# Mutating a helical minibinder against HdeA

A glycine lies among leucines and an isoleucine on one helix of the target, the acid stress chaperone HdeA from Mycobacteriaceae. With no side chain, it leaves a low spot between bulkier neighbors.

Target sequence, possibly one domain of the protein: MKRLAVAVAASTMVLISGCSGASNDGGDTTCKDFLAMRVNDKDAAVAKMLKRREARNASTGDVDDKRTLLIGLCQPDDKQGTKISDLA

Starting minibinder, 93 residues: NEFKKILRKNNLKKLKRYFKELKKMIKIMKKTKNPKKREQLKNIIRAFLRALLRFIRWFLKGDAVSKRKKRKYKRSLRRIKRLKKIFKKVAKQ

A model of the two together, with the target as the first chain:
Amino acid sequence: MKRLAVAVAASTMVLISGCSGASNDGGDTTCKDFLAMRVNDKDAAVAKMLKRREARNASTGDVDDKRTLLIGLCQPDDKQGTKISDLA
Amino acid sequence: NEFKKILRKNNLKKLKRYFKELKKMIKIMKKTKNPKKREQLKNIIRAFLRALLRFIRWFLKGDAVSKRKKRKYKRSLRRIKRLKKIFKKVAKQ
């Protein structure tokens, strides 16, 4: 109780929260994680993936279209562990 | 020019994959009995078709696209429009 309370107060959850802005895996995002994301986080992952590919910022329309395609491509059960960069 | 050929080749490969997956999604929708899941999948397919058609039209506008490549993209466009008609028919059922 005493030592465990201190370990909980070390706030691993706070460290996770502090990493939320840095946790964008871009094209390395799995379909499972991608489908669970909010739309804004989906778009951020797609934008990072496309920027790495083209060395420039993708347009909002290109990001929107790629997100839409990936939502469909990630639907099969056998794709849940697949990286989005491998699908789109 | 070799760089541009590599980029266009990769996009054709992606287009073939997208067409294959679209066919799979339509088949899954046909077999989906749960009305809520069927409606969700129907909406996903509808959005996918719209994005896919924009993807193809973008390549048809490319100045560096050869006459031979434009024929391949136009053929793919016709095939996807045919799948769209099939999807609309199945979605009514």
């Amino acid at each position: 109780m005493k030592r465990l309370a201190v370990a909980v107060a070390a706030s691993t959850m706070v460290l996770i929260s502090g990493c939320s802005g840095a946790s964008n895996d871009g094209g390395d995002t799995t379909c499972k994680d991608f489908l669970a994301m909010r739309v804004n986080d989906k778009d951020a992952a797609v934008a990072k993936m496309l920027k790495r590919r083209e060395a420039r910022n993708a347009s909002t329309g290109d990001v929107d279209d790629k997100r839409t395609l990936l939502i469909g491509l990630c639907q099969p059960d056998d794709k849940q562990g697949t990286k989005i960069s491998d699908l789109a | 020019n070799e760089f541009k050929k590599i980029l266009r080749k990769n996009n054709l490969k992606k287009l073939k994959r997208y067409f294959k997956e679209l066919k799979k999604m339509i088949k899954i929708m046909k077999k989906t009995k749960n009305p809520k899941k069927r409606e969700q999948l129907k909406n996903i397919i509808r959005a996918f078709l719209r994005a896919l058609l924009r993807f193809i039209r973008w390549f048809l506008k490319g100045d560096a696209v050869s006459k031979r490549k434009k024929r391949k993209y136009k053929r793919s466009l016709r095939r996807i429009k045919r799948l769209k008609k099939i999807f609309k028919k199945v979605a009514k059922q």

All structures and effects on binding here are computed rather than measured, and may be mistaken.

The glycine is target G72. Around it lie T68, L69, I71 and L73, with the charged D62, D65 and K66 earlier on the same helix. The binder's second helix runs along this surface, while its first reaches toward the target's last residues, L87 and A88.

## Round 1: K14E/M25I/I44L

K14E/M25I/I44L is far inferior to the starting design by the score. Originally, binder K14 rests on target A88 near the like charges of R53 and K66, binder M25 covers G72, and binder I44 meets I71 and Q75. Glutamate might be expected to relieve the repulsion, but the variant has no reliable placement, and the three effects cannot be separated. The starting design stays.

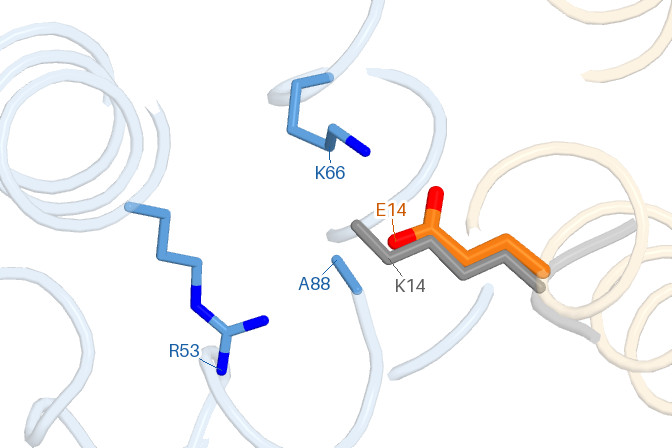
Binder K14E beside target R53, K66 and A88, with the old side chain gray, the new one orange and target residues blue. Dashes in these pictures mark polar contacts in a single prediction; only those that persist from model to model count as bonds in the text.

## Round 2: K14Y/F48D/R54E

By the score, K14Y/F48D/R54E is far inferior, and it is dropped. On the binder's second helix, F48 lies against target L69 and L73, and R54 forms a salt bridge with target D65. The mutations would put one negative charge against leucines and another beside an aspartate. Either could explain why no convincing complex emerges, and K14Y may contribute.

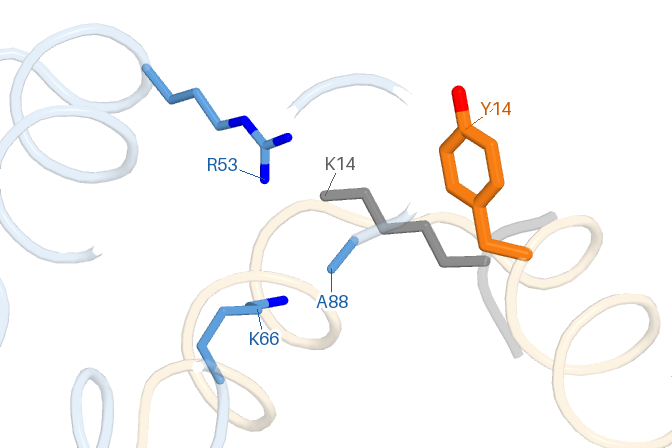
Binder K14Y near target R53, K66 and A88, with the variant overlaid on the earlier pose.

## Round 3: I44F

I44F is superior by the score and becomes the best design so far. The isoleucine touches target I71 and Q75, whereas phenylalanine covers T68, I71 and G72. A flat ring plausibly suits the space above the glycine. The binder also shifts: its M25 leaves target G72, its F48 trades L73 for T68, and its K14 moves away from K66.

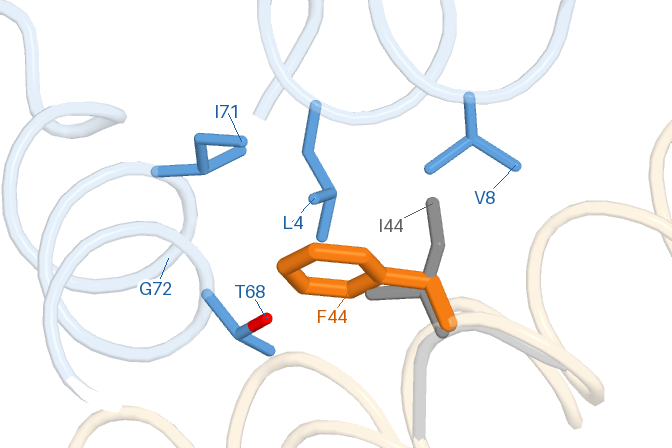
Binder I44F with target L4, V8, T68, I71 and G72, the old binder overlaid on the new pose.

## Round 4: L7K/W58K

The pair L7K/W58K is far superior by the score, and both mutations carry forward. Neither original residue keeps a consistent contact with the target. The new K58, on the second helix, forms a salt bridge with target D62, and binder R54 gains packing against D65. Position 7 still makes no lasting contact, so the added charge pair is the likelier cause, though it is not tested alone.

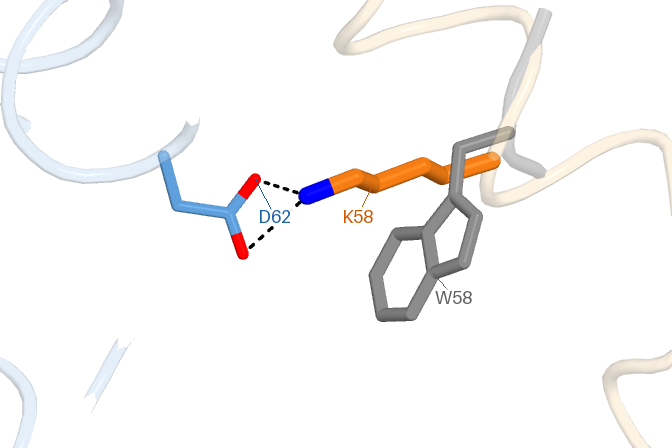
Binder W58K with target D62.

## Round 5: A51L/L52N/F55L

A51L/L52N/F55L is far inferior by the score and is discarded. Binder A51 sits against target D65 and L69, while binder L52 and F55 only graze L69 and K66, respectively. The variant cannot be placed with confidence. Leucine may be too large for the alanine's space, and asparagine may weaken the helix, but both remain inferences.

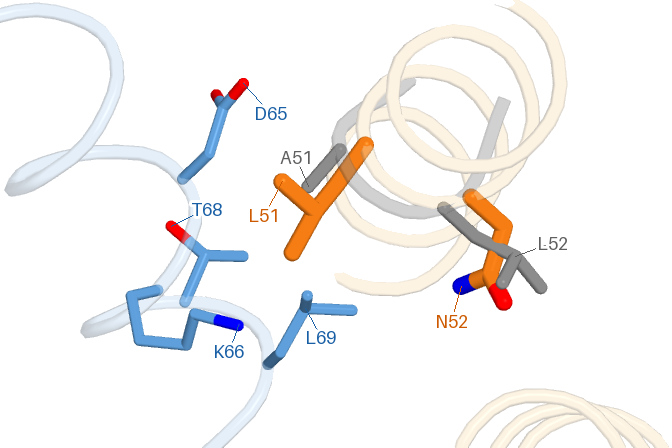
Binder A51L/L52N near target D65, K66, T68 and L69, with the variant overlaid on the earlier pose.

## Round 6: R54Q

On its own, R54Q is far inferior by the score. Binder R54 both leans on target D65 and pairs with its charge. Glutamine is shorter and neutral, and with it the prediction finds no dependable binding position. This single mutation suggests that the salt bridge anchors the interface. R54 stays.

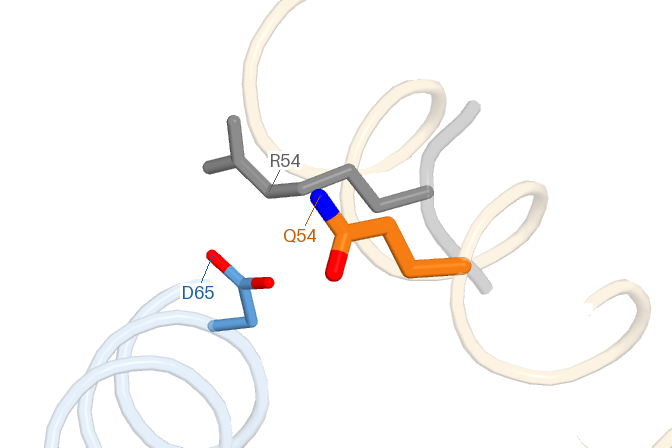
Binder R54Q with target D65.

## Round 7: R17I/R54L

With R17I/R54L, the design is far inferior by the score, and neither mutation is kept. On the first helix, binder R17 touches target L73 and L87 and hydrogen-bonds to the L87 backbone. An isoleucine side chain cannot make that bond, nor can leucine at 54 pair with target D65. The placement becomes uncertain. Given round 6, losing R54 could be enough, so the cost of R17I is unknown.

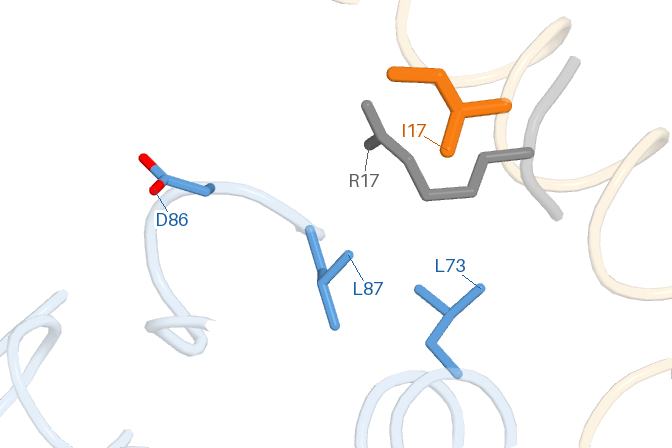
Binder R17I with target L73, D86 and L87.

## Round 8: F48P

F48P is far inferior by the score and is set aside. In the best design so far, binder F48 spans target T68, L69 and G72. Proline removes the aromatic ring and also lacks the backbone hydrogen needed in mid-helix. Lost packing, a distorted helix or both could explain the absence of a credible bound arrangement.

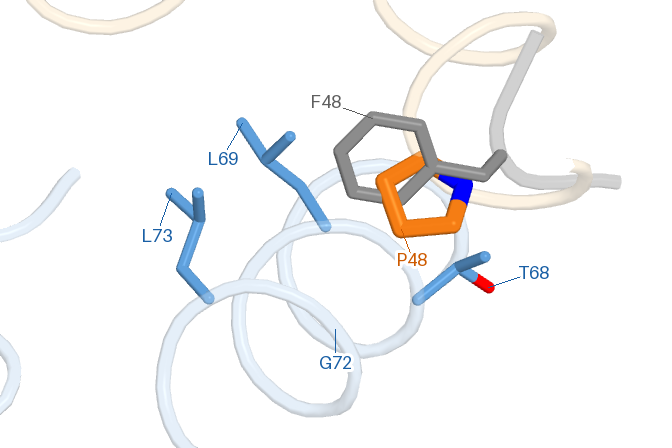
Binder F48P with target T68, L69, G72 and L73.

## Round 9: K14Y/F44Y/F48L

By the score, K14Y/F44Y/F48L is far inferior, leaving the best design so far unchanged. Binder F44 and F48 share target T68 and G72, while K14 meets A88. Tyrosine at 44 adds a hydroxyl near a largely nonpolar patch, and leucine at 48 offers less surface. These modest changes may spoil a close fit, but there is no trustworthy pose to show which mutation matters.

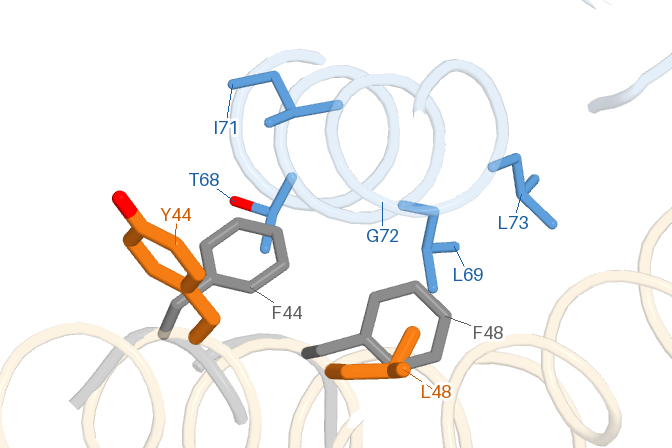
Binder F44Y/F48L near target T68, L69, I71, G72 and L73, with the variant overlaid on the earlier pose.

## Round 10: K24R/F55Q/I80V

K24R/F55Q/I80V is superior by the score, and all three join the best design so far. Binder K24 only brushes target P76, whereas arginine settles against it. At 55, a ring that skims target K66 gives way to a glutamine that hydrogen-bonds to it. Position 80, on the third helix, has no regular target contact either way. Binder R17 also gains a bond to the D86 backbone, and A51 reaches target T68. The benefit may be shared among these contacts.

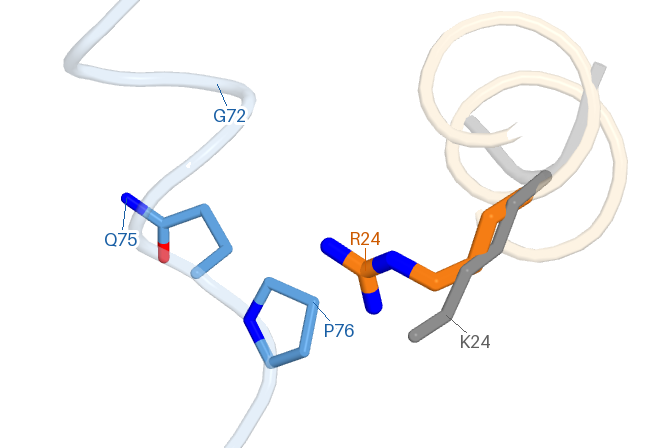
Binder K24R with target G72, Q75 and P76.

## Round 11: F44H/F48L/A51Q

The combination F44H/F48L/A51Q is far inferior by the score and is not retained. It replaces both phenyl rings over target G72 with smaller groups, one of them polar. It also puts a long side chain where binder A51 fits among target D65, T68 and L69. No clear placement results, perhaps through both poorer packing and crowding.

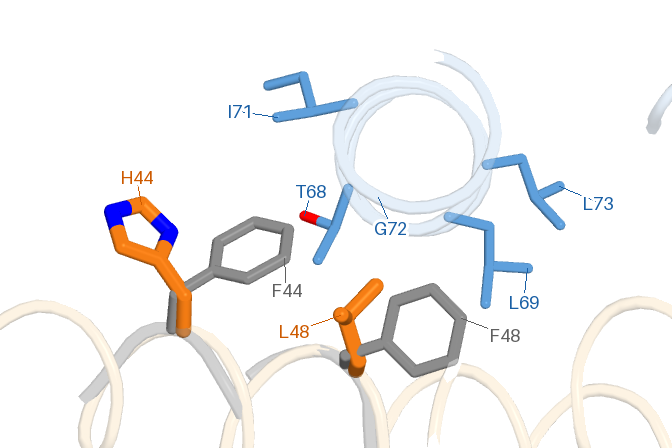
Binder F44H/F48L near target T68, L69, I71, G72 and L73, with the variant overlaid on the earlier pose.

## Round 12: K14L/E21I

K14L/E21I is about level by the score and is not adopted. Binder L14 keeps the contact with target A88 without a like charge near R53. Binder I21 retains the glutamate's contacts with target G72 and L73 and adds P76. However, binder R17 loses its D86 bond and L87 packing, and Y18 leaves target A88. The gains and losses may cancel.

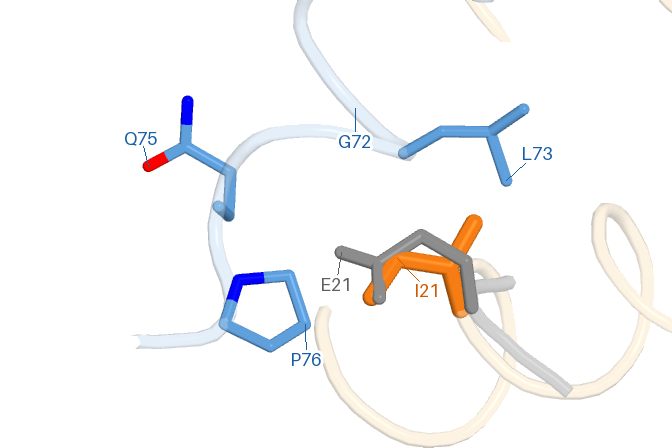
Binder E21I with target G72, L73, Q75 and P76.

## Round 13: F44K/F48S/A51M

Far inferior by the score, F44K/F48S/A51M goes no further. The binder's two rings cover target T68, L69, I71 and G72, a surface that a charged lysine and a small serine seem ill suited to. Methionine also adds bulk at the close-fitting position 51. The modelled complex is too uncertain to show replacement contacts.

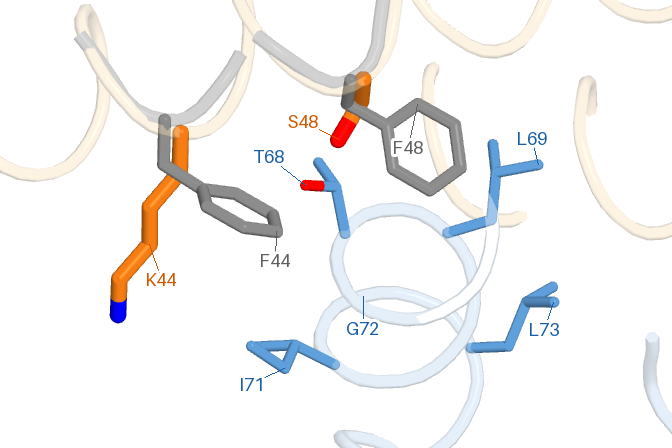
Binder F44K/F48S near target T68, L69, I71, G72 and L73, with the variant overlaid on the earlier pose.

## Round 14: F48V

F48V is far inferior by the score, so phenylalanine stays. Valine still touches target G72 but loses L69, and the binder shifts. Its E21 leaves target G72 and L73, and its R17 loses the L87 backbone bond. Binder Y18 gains a hydrogen bond to target K66, while E21 and R24 form salt bridges with target K79 and D78, respectively. These polar additions apparently cannot replace the central packing.

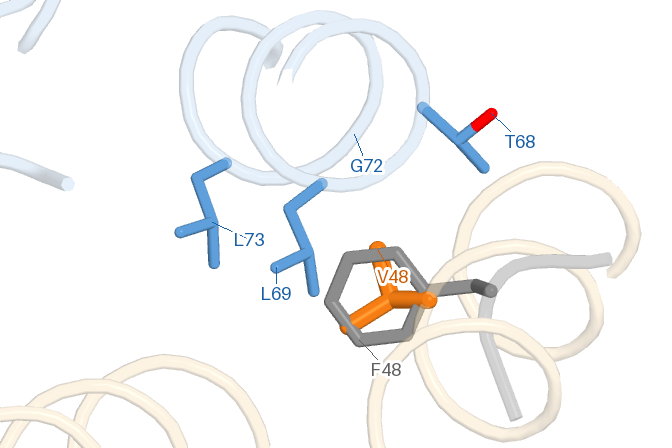
Binder F48V with target T68, L69, G72 and L73.

## Round 15: A47S

A47S leaves the design essentially unchanged by the score. Alanine and serine at this second-helix position both make only glancing contact with target T68, so the added hydroxyl seems to offer little. The binder keeps A47.

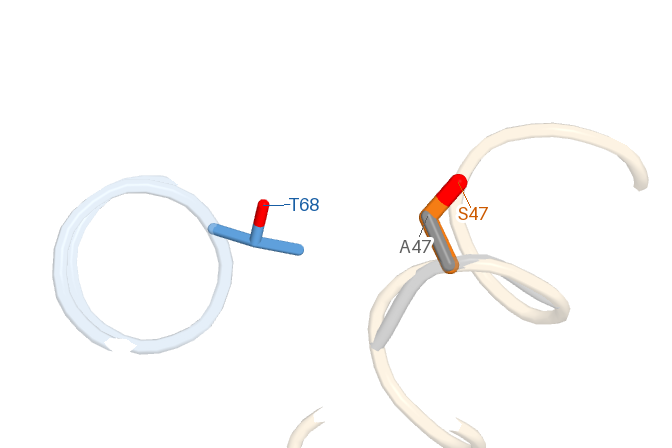
Binder A47S with target T68.

## Round 16: K14L/R17F/Q55I

K14L/R17F/Q55I is inferior by the score and is dropped. Binder L14 still meets target A88. F17 rests on target L87 but loses the arginine's bonds to the D86 and L87 backbone. I55 exchanges the hydrogen bond to target K66 for packing against D65, K66 and L69. Binder K9 also bonds to the target's S85 backbone and comes against the like-charged R53. The lost hydrogen bonds may outweigh the new contacts, although no mutation is isolated.

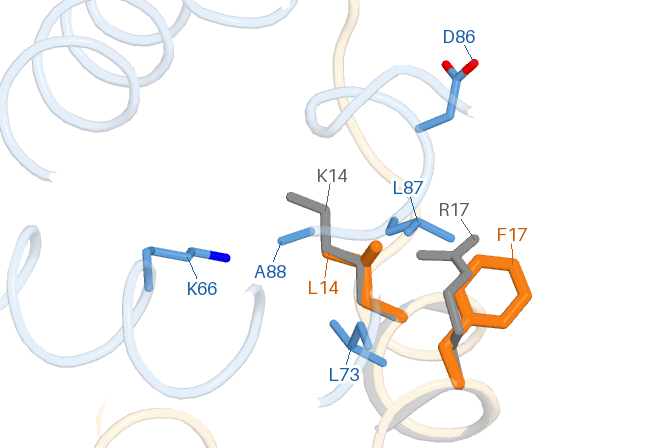
Binder R17F/K14L with target K66, L73, D86, L87 and A88, the old binder overlaid on the new pose.

## Round 17: F44S/F48Q

By the score, F44S/F48Q is far inferior, and it is not kept. Serine holds none of the contacts that binder F44 makes with target T68, I71 and G72. Glutamine at 48 touches T68 in place of L69 and G72. Binder E21 picks up target P76, which seems little compensation for removing both rings.

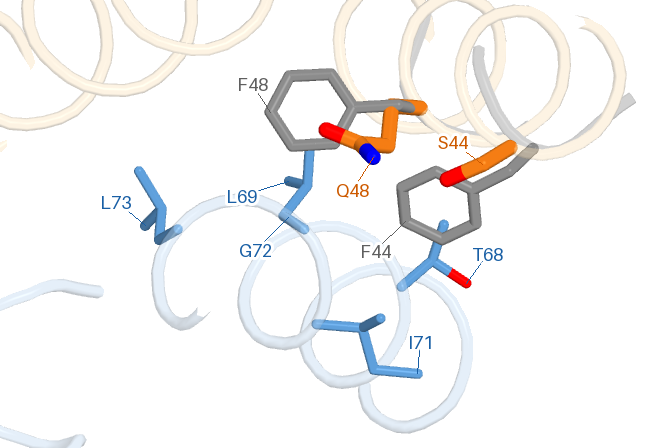
Binder F48Q/F44S with target T68, L69, I71, G72 and L73.

## The final design and what the target favors

The best design overall comes from round 10 and carries L7K/K24R/I44F/F55Q/W58K/I80V. It is far superior to the start by the score, and its interface is predicted with confidence.

Final sequence: NEFKKIKRKNNLKKLKRYFKELKRMIKIMKKTKNPKKREQLKNFIRAFLRALLRQIRKFLKGDAVSKRKKRKYKRSLRRVKRLKKIFKKVAKQ

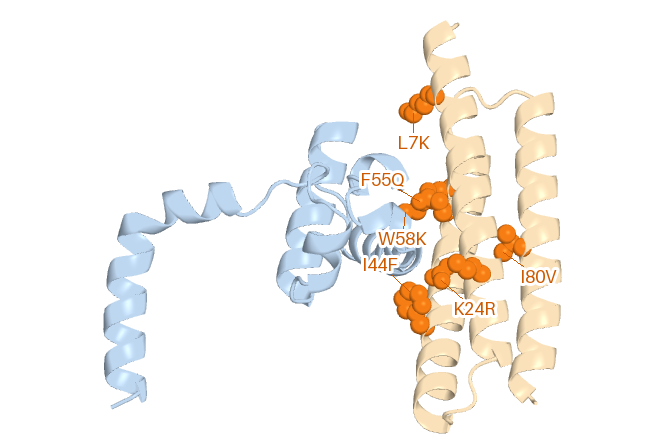
The whole final complex, with the target pale blue, the binder pale orange and side chains that differ from the start as orange spheres.

The predictions favor phenylalanine at binder positions 44 and 48, covering target G72 and the neighboring T68, L69 and I71. Single mutations support both: phenylalanine outperforms isoleucine at 44, and valine and proline at 48. Position 51 probably needs to stay small, though larger residues appear there only alongside other mutations.

Farther along the second helix, they favor polar partners for the target's charges. Arginine at 54, facing D65, has the clearest support. Lysine at 58 facing D62 and glutamine at 55 facing K66 each arrive in a favorable combination.

On the first helix, the modelled interface uses R17 to bond to the target's D86 and L87 backbone, Y18 to cover L69, L73 and A88, and R24 to meet P76. Binder positions 14, 21 and 47 appear to tolerate some change.

The predictions argue against shrinking the two rings or making them polar, putting proline at 48, or removing the positive charge at 54. More tentatively, they disfavor bulk at 51 and trading the hydrogen bonds at 17 and 55 for nonpolar contact.